The target is UPF0250 protein CL799_03335 from Gammaproteobacteria.

Target sequence: MNKESLLEYPTEFPIKALGRKHPDFREHVLKVIAIHAQFDNENDVREQISSNGNFISVTVTFMAENQEQVDSIYQSLHEHELVLMVF

Starting nanobody sequence: DVQLVESGGGLVQAGGSLRLSCAASGFTGPIIQEYWGRQAPGKGREWVSGINLKKGVTAYASSVKGRFTISRDNAKNTLYLQMNNLKPEDTALYYCVKHPDLSGVEYSDDNEVRYWGQGTQVTVSS

Folding the sequences together gives this model.
């Protein structure tokens, strides 16, 4: 059985949020993650739009310090109205 | 304890079909999200299809939309992936992921936001 708690912290951790196309989706995702983590908006963030243009994803890579921090980010993203899936 | 077990993988010729299953046990609360991911040899992991149970949304990666169908059997707590018209580029280790809903639950080392299975291999020959 694989769990996030098996990671050795601190560790580089990529997290991806998926939503429907929305002009402010990136800003909303970054604001949520920034409550819990520090990252560089220019170098640690990747945005992708689906081939049909209906979905957008934002991937943020940050240095995760412990499991509680990671769990808080996932839960906060899942609670955001614009976020459909978190990977 | 939480346990996720994938099954249904195998070797299939291009154009064929497989149905993957992810049986879950040990979860004591609601689940926010479930999804299938895959990892091909020499490549990073990618999401394939997922269900947000709390928001009632189903999503597919564009590479599989129209060919794959995600579903679940609530009574059996089992997530499925029906894969039709398989292509060699679908060859990968397929794994399921579940995110329990931790809202209103006191954090502890025994509660996790993500659980994964070990995966089931799908190999598509041309």
């Amino acid at each position: 059985m694989n769990k996030e708690s098996l990671l050795e912290y601190p560790t580089e951790f990529p997290i991806k949020a998926l939503g429907r196309k929305h002009p402010d989706f990136r800003e909303h995702v970054l604001k949520v993650i920034a409550i819990h983590a520090q990252f560089d908006n220019e170098n640690d963030v990747r945005e992708q739009i689906s081939s049909n243009g209906n979905f957008i994803s934002v991937t943020v890579t940050f240095m995760a310090e412990n499991q509680e921090q990671v769990d808080s980010i996932y839960q906060s993203l899942h609670e955001h109205e614009l976020v459909l899936m978190v990977f | 304890d939480v346990q996720l077990v994938e099954s249904g993988g195998g070797l299939v010729q291009a154009g064929g079909s497989l149905r993957l299953s992810c049986a879950a046990s040990g979860f004591t609360g609601p689940i926010i999200q479930e999804y299938w991911g895959r990892q091909a040899p020499g490549k990073g992991r990618e999401w394939v299809s997922g269900i947000n149970l709390k928001k009632g949304v189903t999503a597919y990666a564009s590479s599989v939309k129209g060919r794959f169908t995600i579903s679940r059997d609530n009574a059996k707590n089992t997530l499925y992936l029906q894969m039709n018209n398989l292509k060699p580029e679908d060859t990968a280790l397929y794994y399921c992921v579940k995110h329990p809903d931790l809202s209103g639950v006191e954090y502890s080392d025994d509660n996790e936001v993500r659980y994964w299975g070990q995966g089931t291999q799908v190999t598509v020959s041309s």

Every statement about binding here comes from computed models and their interface scores; nothing was measured in a lab.

### Step 1: E112→Q

This mutation in CDR3, the nanobody's longest binding loop, made the modelled interaction stronger, so it became the best design so far. In the starting model, E112 lay against the target's K3 and S5 and hydrogen-bonded to S5, but its negative charge also sat close to the target's D71. Q112 touched S5, Q67 and D71 only lightly. The likely gain is the removal of a like-charge clash with D71, which seems to have outweighed the lost contacts.

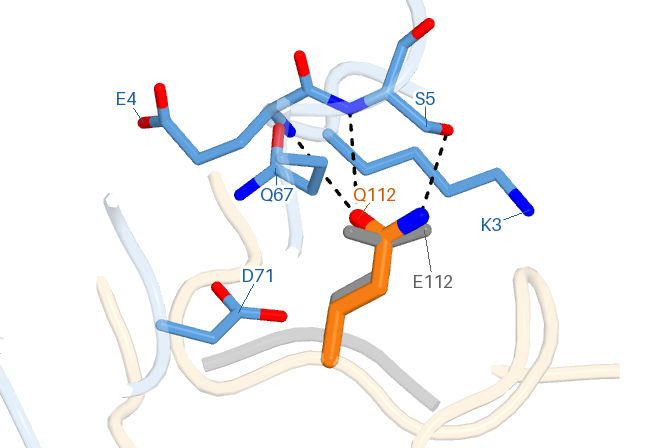
Close-up of E112→Q, with the old side chain in gray, the new one in orange and target residues K3, E4, S5, Q67 and D71 in blue. In every panel, a dashed line is a polar contact in that particular model; the description keeps to bonds found in a majority of the models.

### Step 2: G50→L

The modelled interaction got much weaker, and the Q112 design stayed the best so far. G50 is in CDR2, where it made only slight contact with the target's M85. L50 pressed against M85, and the binder's Y35 gained contact with M85 too. On paper that is more greasy contact, so the contacts don't explain the loss. One inference is that a bulky side chain is too large for this spot.

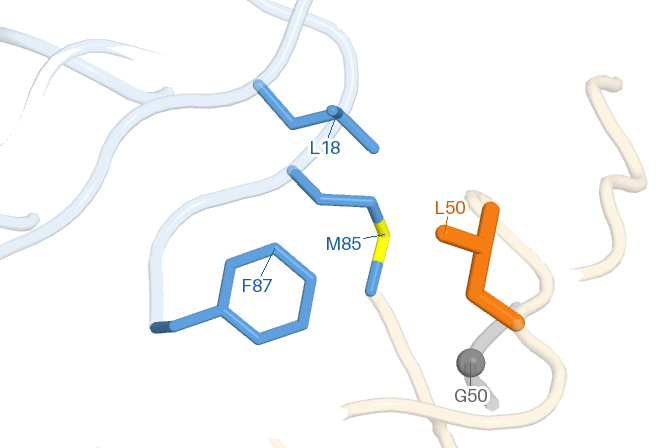
Close-up of G50→L, with target residues L18, M85 and F87.

### Step 3: D109→P

This CDR3 mutation left the modelled interaction about as strong as before, and the best design so far was unchanged. D109 had no steady contact with the target, and P109 only grazed the target's S5. Small gains appeared elsewhere: V2 and Y115 both lay against the target's M1, and Q112 against its Q67. They didn't add up to a clear improvement. A residue with so little to do at the interface probably has little to lose.

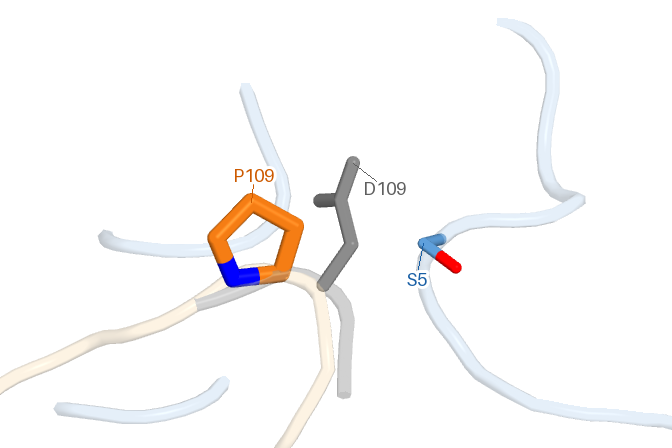
Close-up of D109→P, with target residue S5.

### Step 4: N52→L and Y107→F

Together these two mutations made the modelled interaction much weaker, so neither was carried forward. N52, in CDR2, had used its side chain to hydrogen-bond to the backbone of the target's L84. Y107, in CDR3, had rested on the target's Q67 and E68. The model gave no reliable placement for the double mutant, so its new contacts can't be read. Leucine can't replace the hydrogen bond from N52, which makes that change a natural suspect, but this step alone can't divide the blame.

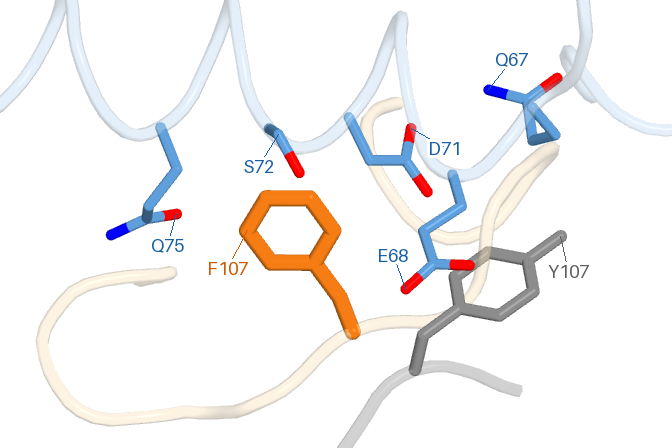
Close-up of Y107→F, with the variant laid onto the earlier design's pose and target residues Q67, E68, D71, S72 and Q75.

### Step 5: Q112→S

The modelled interaction got stronger again, and the S112 design became the best so far. Q112 had touched S5, Q67 and D71 only lightly. S112 rested on the target's K3, and its side chain hydrogen-bonded to the backbone of E4. Nearby, the backbones of N111 and W116 gained hydrogen bonds to the target's Q67 and N2. Serine is neutral like glutamine, so it also avoids a negative charge near D71. Its smaller size may let the loop sit better against the target.

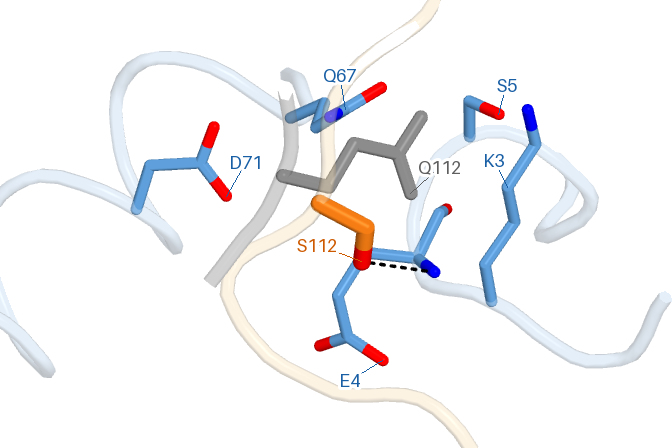
Close-up of Q112→S, with target residues K3, E4, S5, Q67 and D71.

### Step 6: S103→G

This CDR3 mutation weakened the modelled interaction, and the S112 design remained the best so far. S103 had made light contact with the target's Q75 and E79; G103 kept only the touch on Q75. A new backbone-to-backbone hydrogen bond between R114 and the target's E4 didn't make up for it. The contact change is small. Glycine also makes a loop more flexible, which may have contributed.

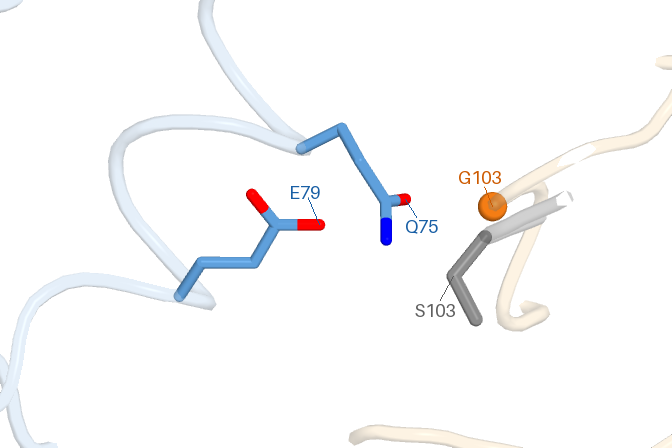
Close-up of S103→G, with target residues Q75 and E79.

### Step 7: L102→G and R114→E

The pair weakened the modelled interaction, and the best design so far stood. Both residues are in CDR3. R114 had formed a salt bridge with the target's E4 while lying against E4 and Y74. E114 kept those neighbors and hydrogen-bonded to Y74, but it set negative charge beside negative charge at E4. G102 gained a backbone hydrogen bond to the target's Q75, where L102 had made only slight contact. S112 lost its contacts with K3 and E4. The charge reversal is a plausible cause, though the two mutations weren't separated.

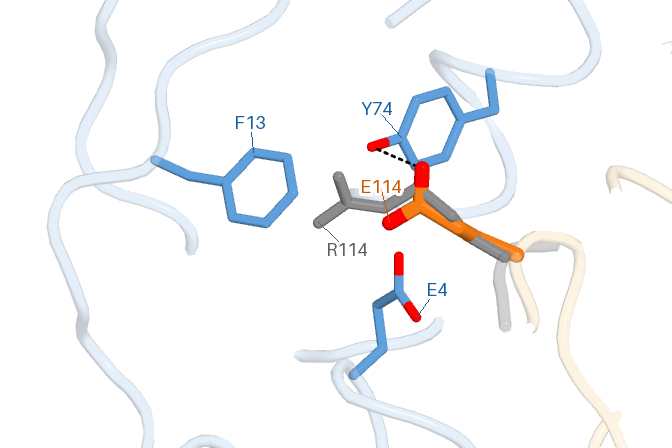
Close-up of R114→E, with target residues E4, F13 and Y74.

### Step 8: G50→A and S103→A

This pair left the modelled interaction about the same, so the best design so far didn't change. A50 rested on the target's M85 and F87, and the binder's N52, V57 and A59 also gained contact with M85. A103 kept the light touches on Q75 and E79 that S103 had made. Against that, the binder's S62 lost a hydrogen bond to the target's S51. Alanine adds very little bulk, which may be why position 50 accepted it here, although a joint result could hide two opposing effects.

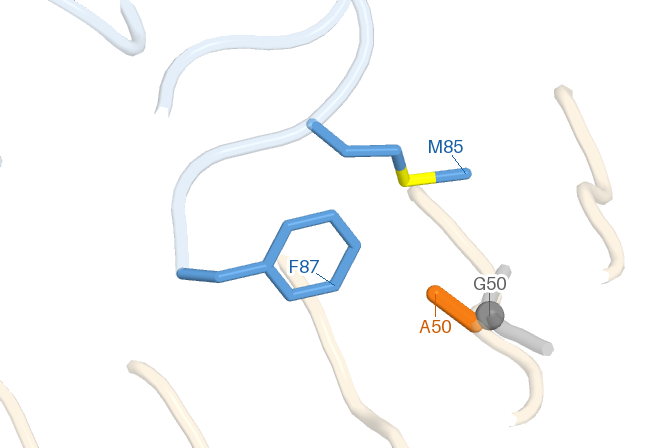
Close-up of G50→A, with target residues M85 and F87.

### Step 9: G56→D and D109→P

Again the modelled interaction was about the same, and neither mutation was carried forward. Position 56, in CDR2, had no steady contact with the target as either glycine or aspartate. In this background, the backbone of D109 hydrogen-bonded to the target's S5. P109 gave that up for light contact with K3, S5 and Q67. That one hydrogen bond seems to have been worth little, unless G56→D quietly offset its loss.

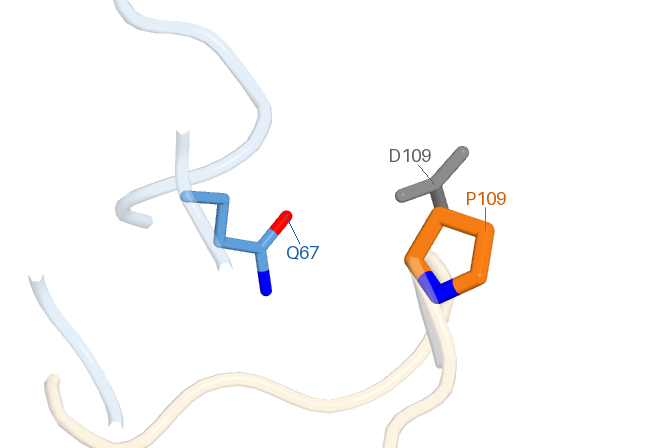
Close-up of D109→P, with target residue Q67.

### Step 10: D101→S and S103→G

Together these CDR3 mutations weakened the modelled interaction, leaving the best design so far in place. D101 had touched the target's Q75 lightly, and S101 had no steady contact. G103 kept a slight touch on Q75 but lost the one on E79, as it did in step 6. W116 also lost its backbone hydrogen bond to N2 while gaining contact with E4. Since S103→G was already unfavorable alone, this step doesn't show whether D101→S did any harm.

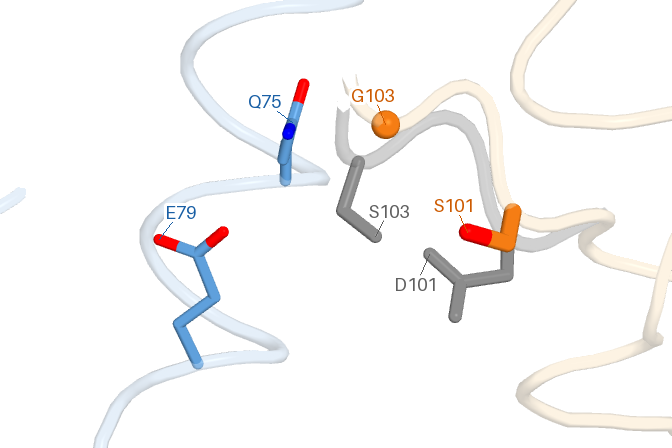
Close-up of S103→G and D101→S, with target residues Q75 and E79.

### Step 11: P100→V and S103→R

This pair made the modelled interaction stronger and became the best design so far, now carrying V100, R103 and S112. P100 had no steady contact in CDR3, while V100 brushed the target's Q75. R103 touched Q75 and E79 about as lightly as S103 had. Nearby, H99 gained contact with the target's H78 and V86, and V2 with M1, while S62 lost its hydrogen bond to S51. A positive charge near the acidic E79 is a reasonable inference for part of the gain, but the two mutations can't be credited separately.

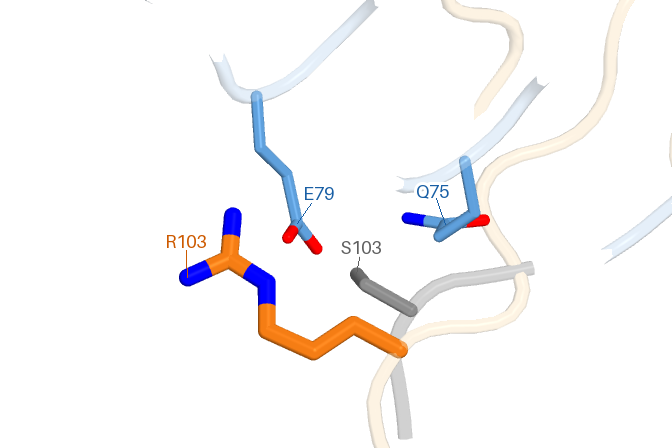
Close-up of S103→R, with target residues Q75 and E79.

### Step 12: G50→Y

The modelled interaction got much weaker, and the best design so far was kept. G50 had again touched the target's M85 only slightly. With Y50, the model found no trustworthy placement, so there are no new contacts to interpret. Like leucine, tyrosine is far larger than glycine, so excess size at this position is the simplest inference.

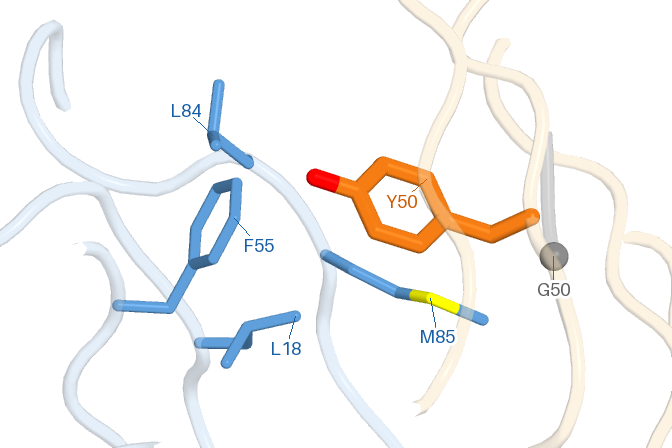
Close-up of G50→Y, with target residues L18, F55, L84 and M85.

### Step 13: D109→N

The modelled interaction was essentially unchanged, and D109 stayed in the best design so far. The backbone of D109 had hydrogen-bonded to the target's K3; the backbone of N109 did so to S5 instead. One backbone contact was swapped for another, and losing the negative charge made no clear difference.

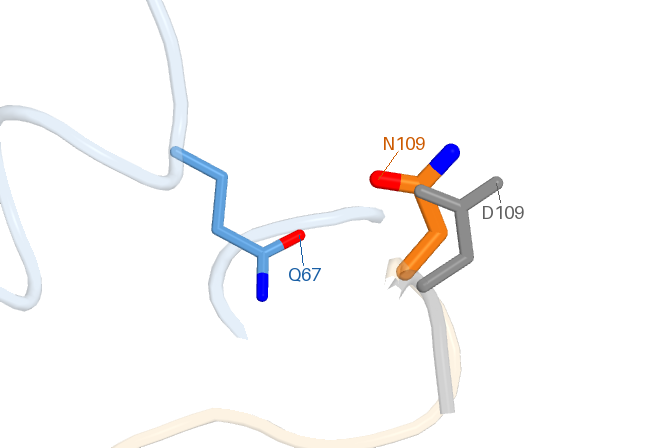
Close-up of D109→N, with target residue Q67.

### Step 14: I51→Y and L102→G

This combination weakened the modelled interaction, so the best design so far held. In CDR2, I51 and Y51 both made only slight contact with the target's M85. In CDR3, the backbone hydrogen bond from position 102 to Q75 survived the change to glycine. The visible losses were next door, where V113 gave up its backbone hydrogen bond to D71 and its contact with Y74. Glycine may have loosened the loop, but the step doesn't isolate either mutation.

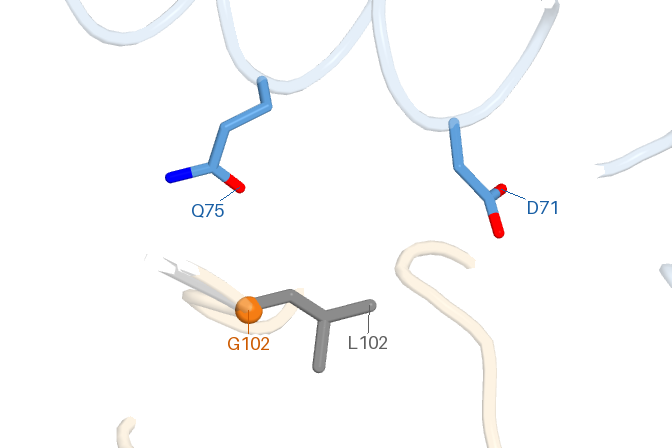
Close-up of L102→G, with target residues D71 and Q75.

### Step 15: Y35→M

This CDR1 mutation weakened the modelled interaction, and Y35 stayed in the best design so far. Both Y35 and M35 lay against the target's F87. Methionine is greasy but has no aromatic ring, so a poorer match to the phenylalanine is a fair inference. W116 also lost its contact with the target's L7, while R114 gained a hydrogen bond to Y74.

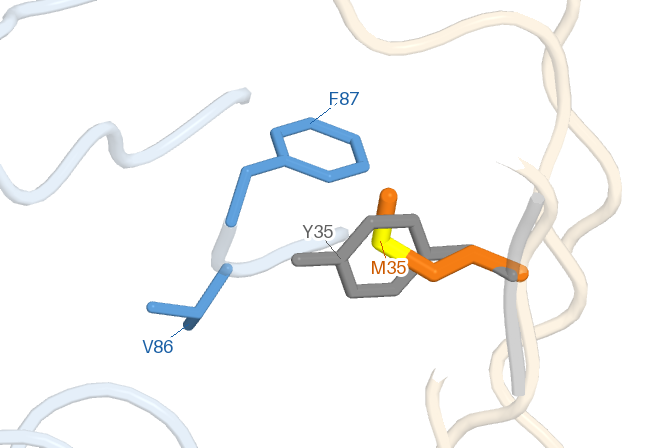
Close-up of Y35→M, with target residues V86 and F87.

### Step 16: L102→N

On its own, this mutation weakened the modelled interaction, and L102 was kept in the best design so far. The backbone of L102 had hydrogen-bonded to the target's Q75. N102 lost that bond and only grazed D71 and Q75. R103 gained contact with Q75, and R114 a hydrogen bond to Y74, yet neither was enough. The lost backbone bond is the clearest explanation, perhaps along with the swap of a greasy side chain for a polar one.

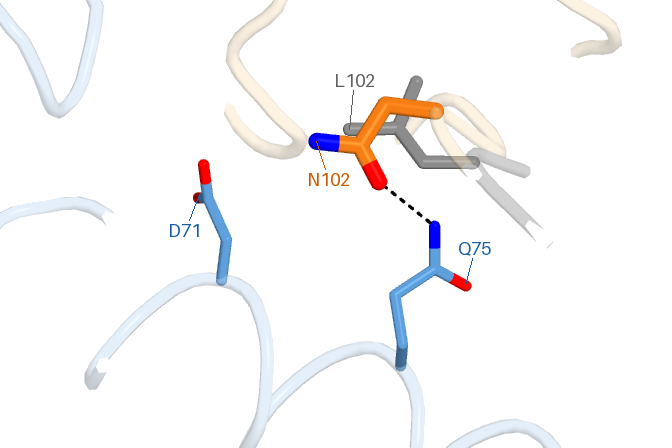
Close-up of L102→N, with target residues D71 and Q75.

### Step 17: I51→F

The modelled interaction stayed about the same, and the best design so far was unchanged. F51 touched the target's M85 as lightly as I51 had. Both side chains are hydrophobic, and neither does much directly at the interface, which fits the flat result.

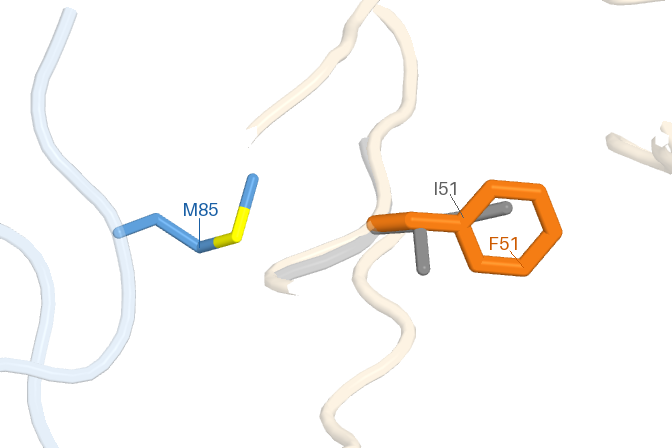
Close-up of I51→F, with target residue M85.

### Step 18: Y107→F

Alone, this mutation left the modelled interaction about the same, so Y107 remained in the best design so far. Y107 had rested on the target's Q67 and E68, and F107 shifted to E68, D71 and S72. V2 and Y115 lost contact with M1. Phenylalanine keeps the aromatic ring but not the hydroxyl, which therefore seems to matter little. This points back to N52→L as the likelier cause of the large loss in step 4, although the background was different there.

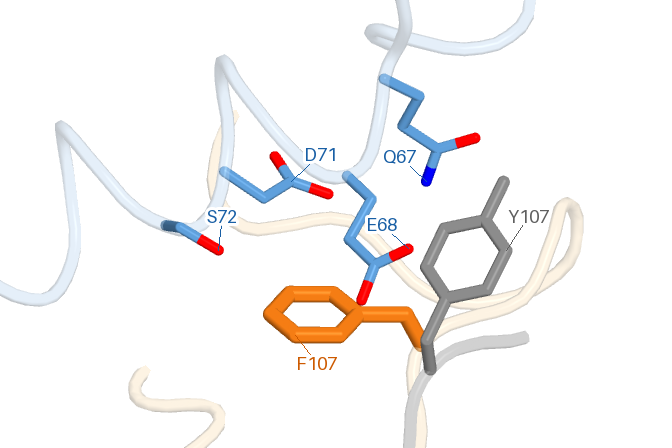
Close-up of Y107→F, with target residues Q67, E68, D71 and S72.

### Step 19: V113→R

This mutation weakened the modelled interaction, and the best design so far kept V113. That residue had lain against the target's D71 and Y74, with a backbone hydrogen bond to D71. R113 stayed near both and gained contact and a hydrogen bond with Q75, but the backbone bond was gone. H99 lost contact with H78 and V86, and V2 with M1. A positive charge near D71 might have been expected to help, so the lost contacts are the more likely explanation.

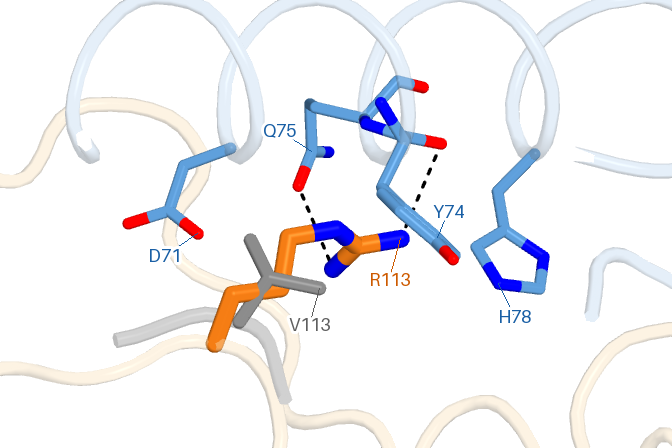
Close-up of V113→R, with target residues D71, Y74, Q75 and H78.

### The final design and what this target wants

The best design overall is the one from step 11. It differs from the start by P100→V, S103→R and E112→S, and its modelled interaction is much stronger than the starting design's.

Final nanobody sequence: DVQLVESGGGLVQAGGSLRLSCAASGFTGPIIQEYWGRQAPGKGREWVSGINLKKGVTAYASSVKGRFTISRDNAKNTLYLQMNNLKPEDTALYYCVKHVDLRGVEYSDDNSVRYWGQGTQVTVSS

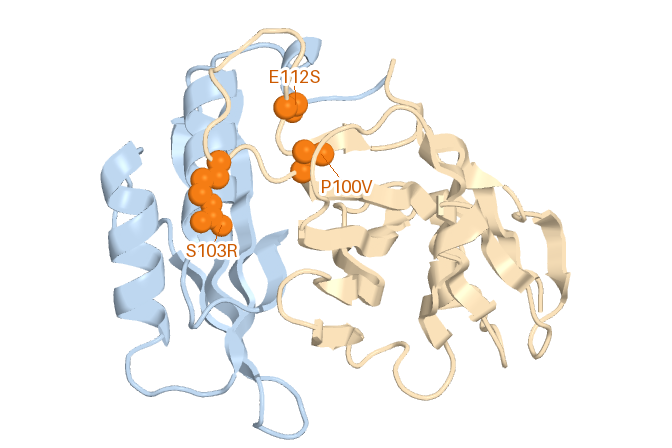
The whole final complex, with the target in pale blue, the binder in pale orange and the side chains that differ from the start as orange spheres.

The predictions favor a binder that meets the target's strand around L84 to F87 with a compact, well-matched CDR2 and CDR1. Position 50 should stay small: glycine worked, alanine was tolerated in a pair, and leucine and tyrosine were both very costly. An aromatic residue at 35 suits F87 better than methionine did. N52 probably needs its polar side chain to reach the backbone of L84, though it was changed only alongside Y107. K55 and Q33 also hydrogen-bond to target backbone in the final model, but neither was tested.

CDR3 faces a target surface with several acidic residues, including E4, E68, D71 and E79. At 112, a small, neutral, polar serine did better than glutamine, which did better than glutamate. R114 pairs with E4, and reversing its charge looks unwise, though that was tried only together with L102→G. Positive charge isn't a cure-all, since arginine at 113 weakened the modelled interaction where valine served well. Leucine is the best choice seen at 102. Glycine is best avoided at 103, where arginine came with a gain that it shares with V100.

Some positions leave room for other goals. Proline and asparagine at 109, phenylalanine at 51 and phenylalanine at 107 all made little difference. The broader lesson is that added contact isn't automatically better: G50→L gained contact with M85 and still lost badly.